# Reshaping a nanobody against a bacterial transcriptional regulator

The target was a bacterial transcriptional regulator, possibly just one domain of it: MFFAYRDFTGEPDSILEDQNMGRAHHRAIYFIGRSPGISVSELLVILNITKQSLSRVLSALMEDGFVLQETGTTDRRQRLLYLTDKGTALEHQLTSLQGKRFARAYREAGVDAVEGFQRVLRGLVDQSTRDQIDSFDDKPK

The starting binder was this nanobody: QVQLQESGGGLVQAGGSLRLSCAASGSVSIKGTVTWYRQAPGKQREWVATMTSEGRTGYASSVEGRFTLSRDNAKNTVYLQMNSLKPEDTAVYYCNLWQDRRPYWGQGTQVTVSS

Co-folded model of the target and the binder:
């Protein structure tokens, strides 16, 4: 597991370092890209970091032109997040690197192994995390 | 070389208005994300406002409510309407376009707000 983690994170970390960004910035970009219009409070729950840490990450992403924030139309206290075209390009670059590595590994392992891997991964996380995952996947956009 | 061209800067009294324009030279159509930055003498460059290709906008807190981005596709131009100007808005304003996976920059336009 250590060697897979080391090699899997190496290429994305290099791209992020060139942008003066870390893994928290990558995670924010990923989830915003997957769920356009996600609220700051929803993202905070998913990332499980302090409010102050997320505020710093989002400010940097907005200042560098990767993310923008809009006030919600239904609840004006909500801050809704979207990727810019620049943010989408970065998210695709990072995801493409990891996606190629996963796609190769999945083809080599086969469908039964992939399904088993997903069940094992779900078993490794806390019950509260499983509930978060299930809630997020079922949430209307 | 393709460049963005800012225009509409100048000297204005506090409380006044200016409209900055950002247009591309050559054959480049402005379709991507446009971002305005500003830099006052002796200060770091500051983010001002962003408009995405889909027309979503975001503003720095220091200008929200006073500045408005708009786009005119027929003229291939993005505008920054600046109302209720303050002396602290004095800076060189730069337009940036992120498009085709690369940035384009303008040379800047000077905005001076006198009290």
């Amino acid at each position: 597991m250590f060697f897979a983690y080391r090699d899997f994170t190496g290429e994305p970390d290099s791209i992020l370092e060139d942008q003066n960004m870390g893994r928290a910035h990558h995670r924010a970009i990923y989830f915003i890209g997957r769920s356009p219009g996600i609220s700051v409070s929803e993202l905070l729950v998913i990332l499980n970091i302090t409010k102050q840490s997320l505020s710093r990450v989002l400010s940097a992403l907005m200042e560098d032109g990767f993310v923008l924030q809009e006030t919600g139309t239904t609840d004006r206290r909500q801050r809704l997040l979207y990727l810019t075209d620049k943010g989408t390009a970065l998210e695709h670059q990072l995801t493409s690197l990891q996606g190629k590595r996963f796609a190769r590994a999945y083809r080599e392992a086969g469908v039964d192994a992939v399904e088993g891997f997903q069940r094992v991964l779900r078993g490794l996380v806390d019950q509260s995390t499983r509930d978060q995952i299930d809630s997020f996947d079922d949430k209307p956009k | 070389q393709v460049q963005l061209q800012e225009s509409g800067g100048g000297l204005v009294q506090a409380g006044g208005s200016l409209r900055l324009s950002c247009a591309a030279s050559g054959s480049v159509s402005i379709k991507g994300t446009v971002t305005w930055y500003r830099q006052a003498p002796g200060k770091q460059r500051e983010w001002v406002a962003t408009m995405t290709s889909e027309g979503r906008t975001g503003y720095a807190s220091s200008v929200e409510g006073r500045f408005t981005l708009s786009r005119d596709n027929a003229k291939n131009t993005v505008y920054l309407q600046m109302n209720s100007l303050k002396p602290e808005d004095t800076a060189v304003y730069y337009c940036n376009l992120w498009q085709d996976r690369r940035p384009y920059w303008g040379q800047g336009t000077q905005v001076t707000v006198s009290s």

The site centred on the target's strand residues Leu68 to Glu70 and Tyr82, its loop residue Thr84, and the helical residues Glu63, Asp85 and Lys86. The nanobody, numbered sequentially here, met it with all three CDR loops and with framework residues Tyr37 and Trp47. Every structure and outcome that follows was computed, and none was measured.

## 1. Gly32Arg

Gly32Arg left the nanobody a weaker predicted binder. In CDR1, the glycine had only grazed the target's Asp85. Arginine might have paired with that acid, but no reliable pose emerged, perhaps because the loop needed glycine's small size or flexibility.

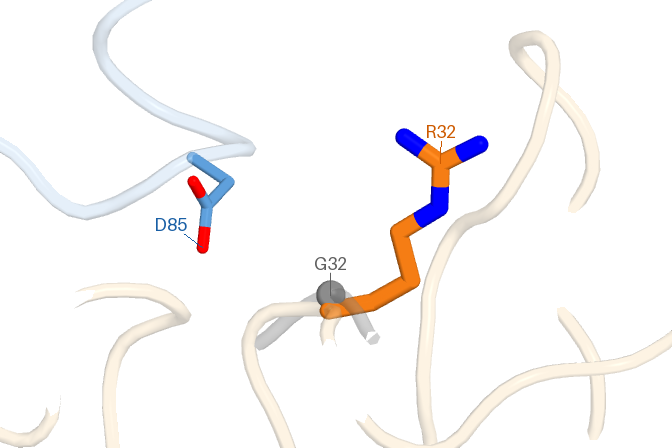
Gly32Arg near the target's Asp85, overlaid on the earlier pose, with the old side chain gray, the new one orange and the target blue. The close-ups each come from a single predicted structure, whose polar contacts are dashed; the description keeps to bonds found in a majority of the models.

## 2. Thr57Lys

Let's talk about Thr57Lys. It helped predicted binding and became the best design so far. Both residues at this CDR2 position merely brushed the target's Leu68, Gln69 and Glu70, while the binder's Thr33 lost its packing against Asp85. A positive charge may have suited this acidic surface, but the contacts did not explain the gain.

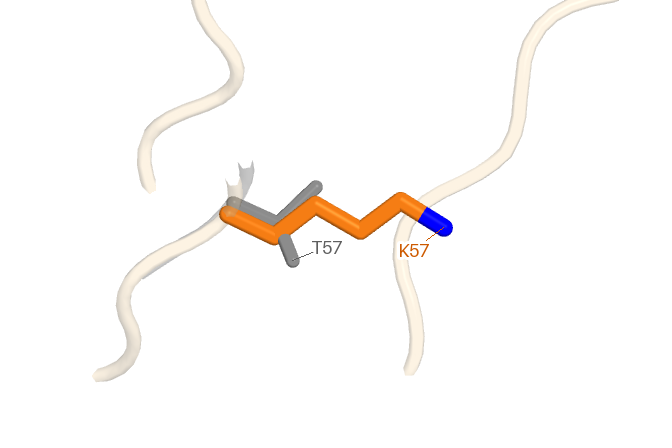
Thr57Lys, with no target residue close enough to draw.

## 3. Gly58Ser

Gly58Ser seemed to hurt predicted binding badly. This CDR2 glycine had lain lightly against the target's Gln69, and with serine the complex could not be placed with confidence. Even a small side chain may have been hard to fit among the surrounding residues.

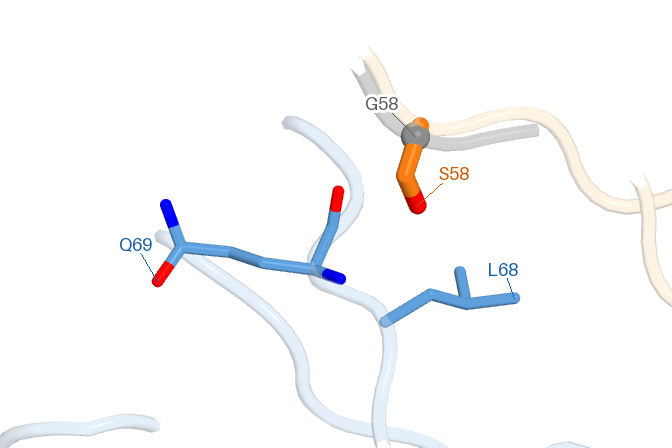
Gly58Ser beside the target's Leu68 and Gln69, overlaid on the earlier pose.

## 4. Pro103Ser

Against the best design so far, the Pro103Ser variant roughly tied on predicted affinity and was not kept. Neither residue at this CDR3 position made lasting contact with the target.

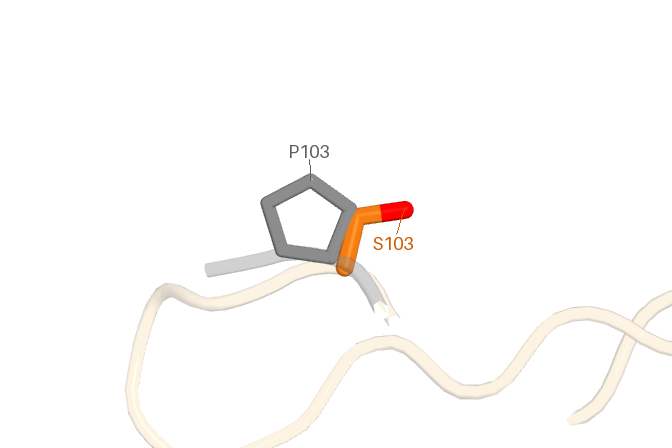
Pro103Ser, with no target residue within drawing range.

## 5. Ser53Trp

For Ser53Trp, the computed verdict was unfavorable. In CDR2, Ser53 had hydrogen-bonded to the target's Asp85 through both backbone and side chain. With tryptophan the binder took a different pose, in which the new residue just reached the target's Gln127. Replacing a compact hydroxyl with a bulky ring probably disrupted the fit around Asp85.

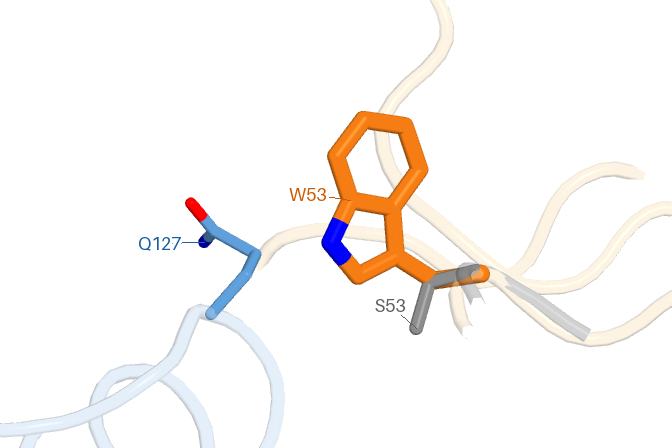
Ser53Trp near the target's Gln127, with the old binder overlaid on the new pose.

## 6. Thr33Asp

Put simply, Thr33Asp was predicted to make the binder stick more tightly, and it was carried forward. In CDR1, threonine had rested against the target's Thr84 and hydrogen-bonded to Asp85's side chain and backbone. Aspartate nestled against both residues and bonded to the backbones of Asp85 and Lys86.

Backbone NH groups at the start of a helix are good partners for a carboxylate. That plausibly outweighed the like charge of Asp85 nearby, along with the loss of the binder's Trp47 contact with Met62 and its Ser53 backbone bond to Asp85.

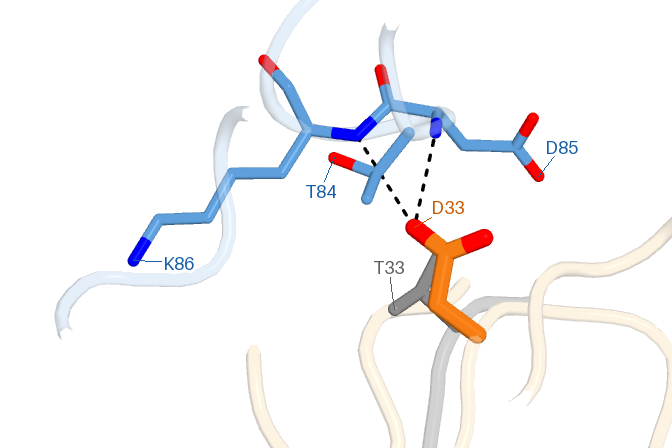
Thr33Asp with the target's Thr84, Asp85 and Lys86.

## 7. Gly58Ser

Gly58Ser, now alongside Asp33, left a much weaker predicted binder. The glycine had skimmed the target's Leu68 and Gln69, and serine again gave no trustworthy pose. The change in CDR1 had apparently done nothing to accommodate it.

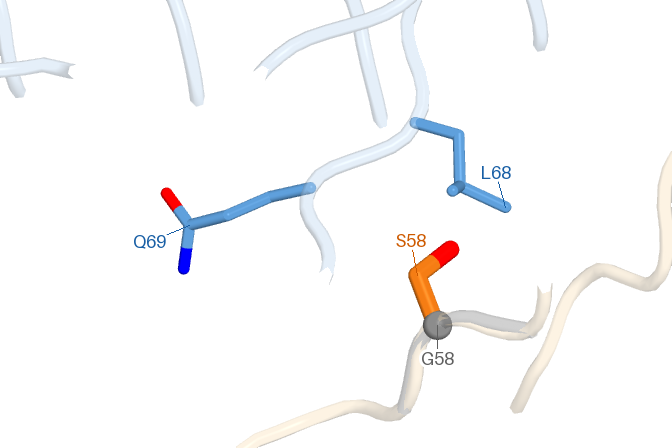
Gly58Ser in the Asp33 design, overlaid on the earlier pose beside the target's Leu68 and Gln69.

## 8. Ile30Val

Next came Ile30Val, which hardly changed predicted binding and was set aside. It trimmed a carbon from a hydrophobic CDR1 side chain that had no consistent target contact before or after.

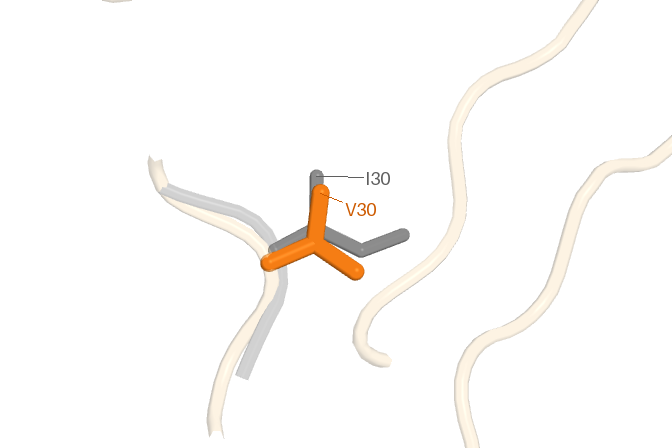
Ile30Val, with no target residue near enough to show.

## 9. Thr50Asn, Thr52Tyr and Arg56Val

Together, Thr50Asn, Thr52Tyr and Arg56Val appeared to damage predicted binding severely. Both CDR2 threonines had leaned on the target's Leu68. Arg56 had formed a salt bridge with Glu70 and had lain against Tyr82, hydrogen-bonding to it. No dependable pose remained. Valine could not supply those polar interactions, and tyrosine may have crowded Leu68, but no single mutation could be blamed.

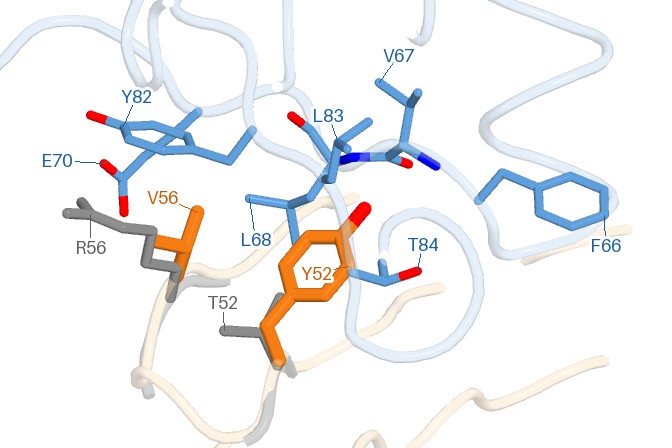
Thr52Tyr and Arg56Val overlaid on the earlier pose, near target residues including Leu68, Glu70 and Tyr82.

## 10. Asp33Thr, Ser53Tyr and Trp98Glu

Against the best design so far, the variant with Asp33Thr, Ser53Tyr and Trp98Glu lost heavily on predicted affinity. All three original residues had engaged the target's Asp85, with Trp98 of CDR3 covering Lys86 as well, and the variant had no convincing pose. Threonine at 33 had been tolerated earlier, so suspicion fell on the bulky ring at 53 and the acid replacing tryptophan, though their effects were not separated.

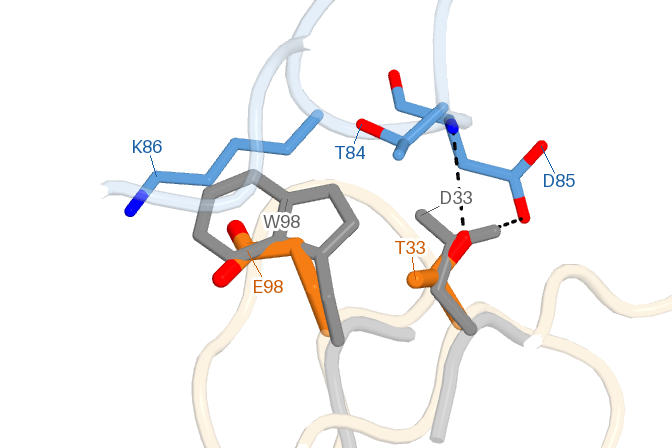
Asp33Thr and Trp98Glu with the target's Thr84, Asp85 and Lys86.

## 11. Thr52Ser, Gly58Ser and Pro103Ser

For Thr52Ser, Gly58Ser and Pro103Ser combined, the computed call was favorable, giving a new best design so far. Ser52 touched the target's Leu68 more lightly than threonine had, while Ser58 now sat against Leu68 and hydrogen-bonded to the backbone of Gln69. The binder's Lys57 gained a backbone bond to Glu70, and its Trp47 regained Met62. Ser103 still had no stable contact.

Why would a mutation that had twice been so costly fit now? Removing a methyl group at 52 may have let CDR2 settle against the target's strand with room for Ser58. Pro103Ser had been neutral alone, which supported that reading, but Thr52Ser was never tested by itself.

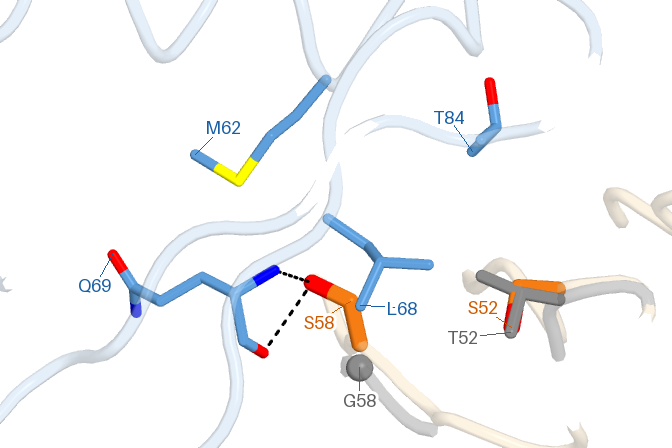
Gly58Ser and Thr52Ser with the target's Met62, Leu68, Gln69 and Thr84.

## 12. Ser58Pro

In short, Ser58Pro was predicted to loosen the binder's hold greatly. Serine had contacted the target's Leu68 and bonded to the Gln69 backbone, and proline yielded no credible pose. With neither a hydroxyl nor a backbone NH, its rigid ring was probably a poor match for the strand.

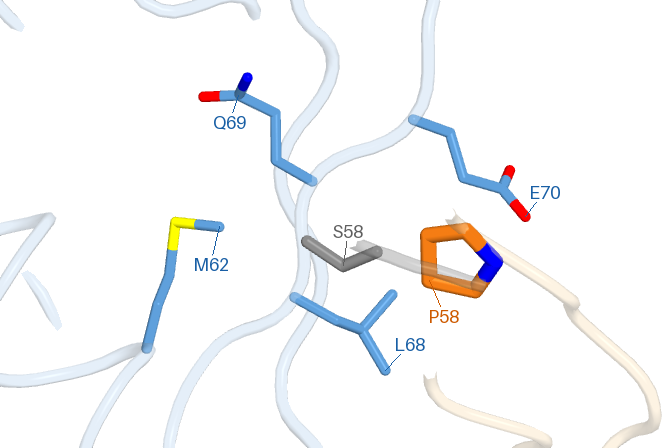
Ser58Pro with the target's Met62, Leu68, Gln69 and Glu70.

## 13. Thr50Gln, Lys57Arg and Ser58Asp

Thr50Gln, Lys57Arg and Ser58Asp left a far weaker predicted binder. Thr50 had grazed the target's Met62 and Thr84, while Lys57 and Ser58 had hydrogen-bonded along its strand. The pose became uncertain. Aspartate cannot replace serine's hydroxyl as a donor to a backbone carbonyl, and glutamine added bulk, but the cause was not isolated.

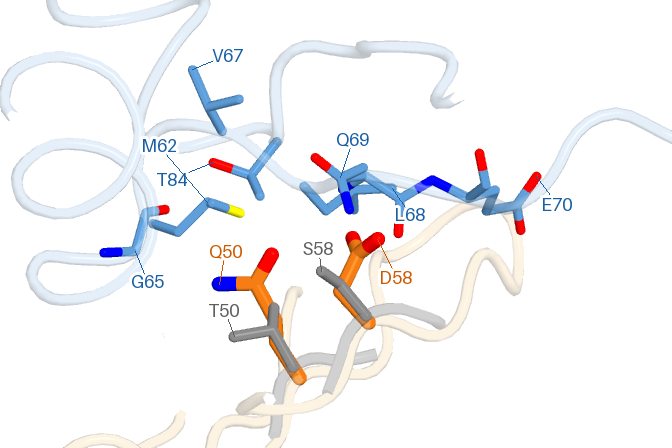
Ser58Asp and Thr50Gln overlaid on the earlier pose, near target residues including Met62, Leu68, Gln69 and Thr84.

## 14. Arg56Ile

Now consider Arg56Ile, which sharply hurt predicted binding. Arginine had lain across the target's Glu70 and Tyr82, forming a salt bridge with one and a hydrogen bond with the other. Isoleucine offered neither, and no reliable pose was found. This lone mutation suggested that hydrophobic bulk could not stand in for arginine's reach and charge.

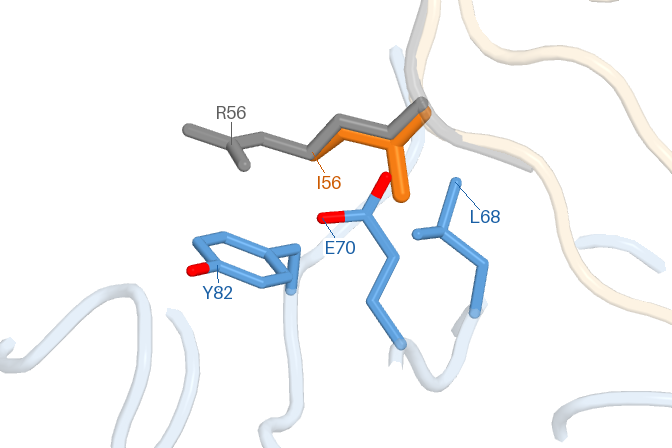
Arg56Ile overlaid on the earlier pose with the target's Leu68, Glu70 and Tyr82.

## 15. Arg101Lys

Arg101Lys seemed not to matter for predicted binding and was not adopted. This CDR3 arginine had only brushed the target's Ala89 and His92, so little was apparently lost when lysine made no regular contact.

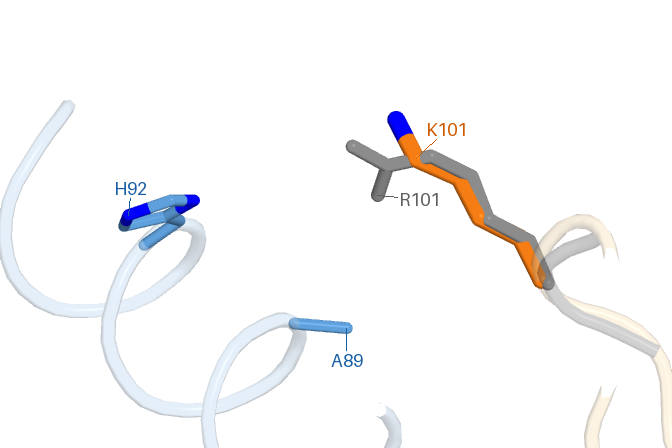
Arg101Lys near the target's Ala89 and His92.

## 16. Asp33Pro

Against the best design so far, the Asp33Pro variant fell far behind on predicted affinity, with no well-defined pose. Proline could not reproduce aspartate's bonds to the backbone of the target's Asp85 and Lys86, and it may also have distorted CDR1.

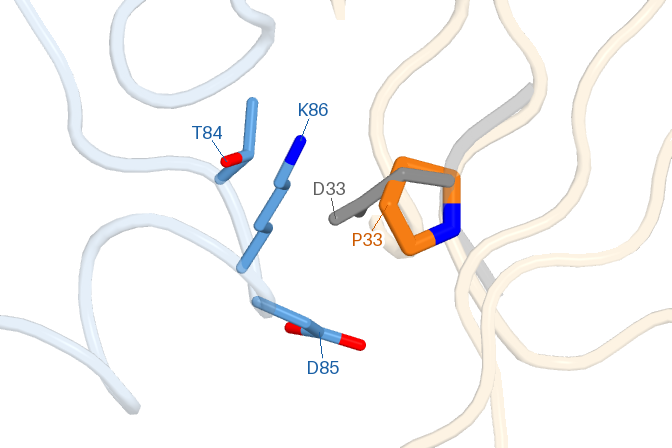
Asp33Pro overlaid on the earlier pose with the target's Thr84, Asp85 and Lys86.

## What the target wanted

The best design overall was variant 11, carrying Thr33Asp, Thr52Ser, Thr57Lys, Gly58Ser and Pro103Ser: QVQLQESGGGLVQAGGSLRLSCAASGSVSIKGDVTWYRQAPGKQREWVATMSSEGRKSYASSVEGRFTLSRDNAKNTVYLQMNSLKPEDTAVYYCNLWQDRRSYWGQGTQVTVSS

It was predicted to bind far better than the starting nanobody, with moderate confidence in the modelled interface.

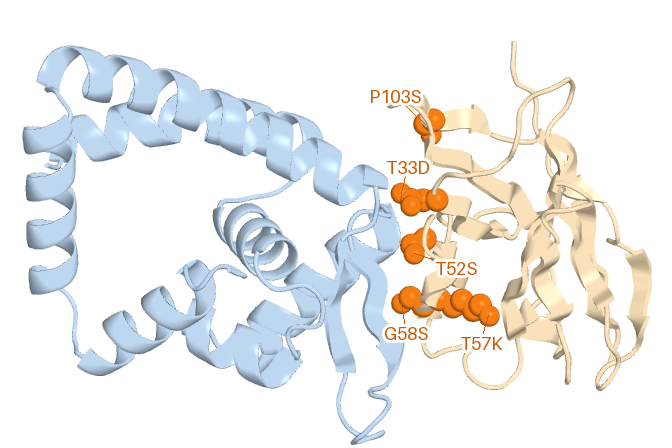
The final complex, with the target pale blue, the binder pale orange and side chains that differ from the start as orange spheres.

Around the target's Thr84 to Lys86, the predictions favored aspartate at binder position 33 to bond with the backbone, and a small serine at 53 to bond with Asp85. Along the strand, they favored arginine at 56 for Glu70 and Tyr82, lysine at 57, and serine at 58, though only in a design that also had serine at 52. Trp98 covered the target's Asp85, Lys86 and Ala89, while framework Tyr37 and Trp47 held Glu63 and Met62; none of those three binder residues was varied alone.

The predictions argued against arginine at 32, large rings at 53, proline at 33 or 58, and branched hydrophobic residues at 56. The mutations tried at 30, 101 and 103, on or beyond the interface's edge, made little computed difference.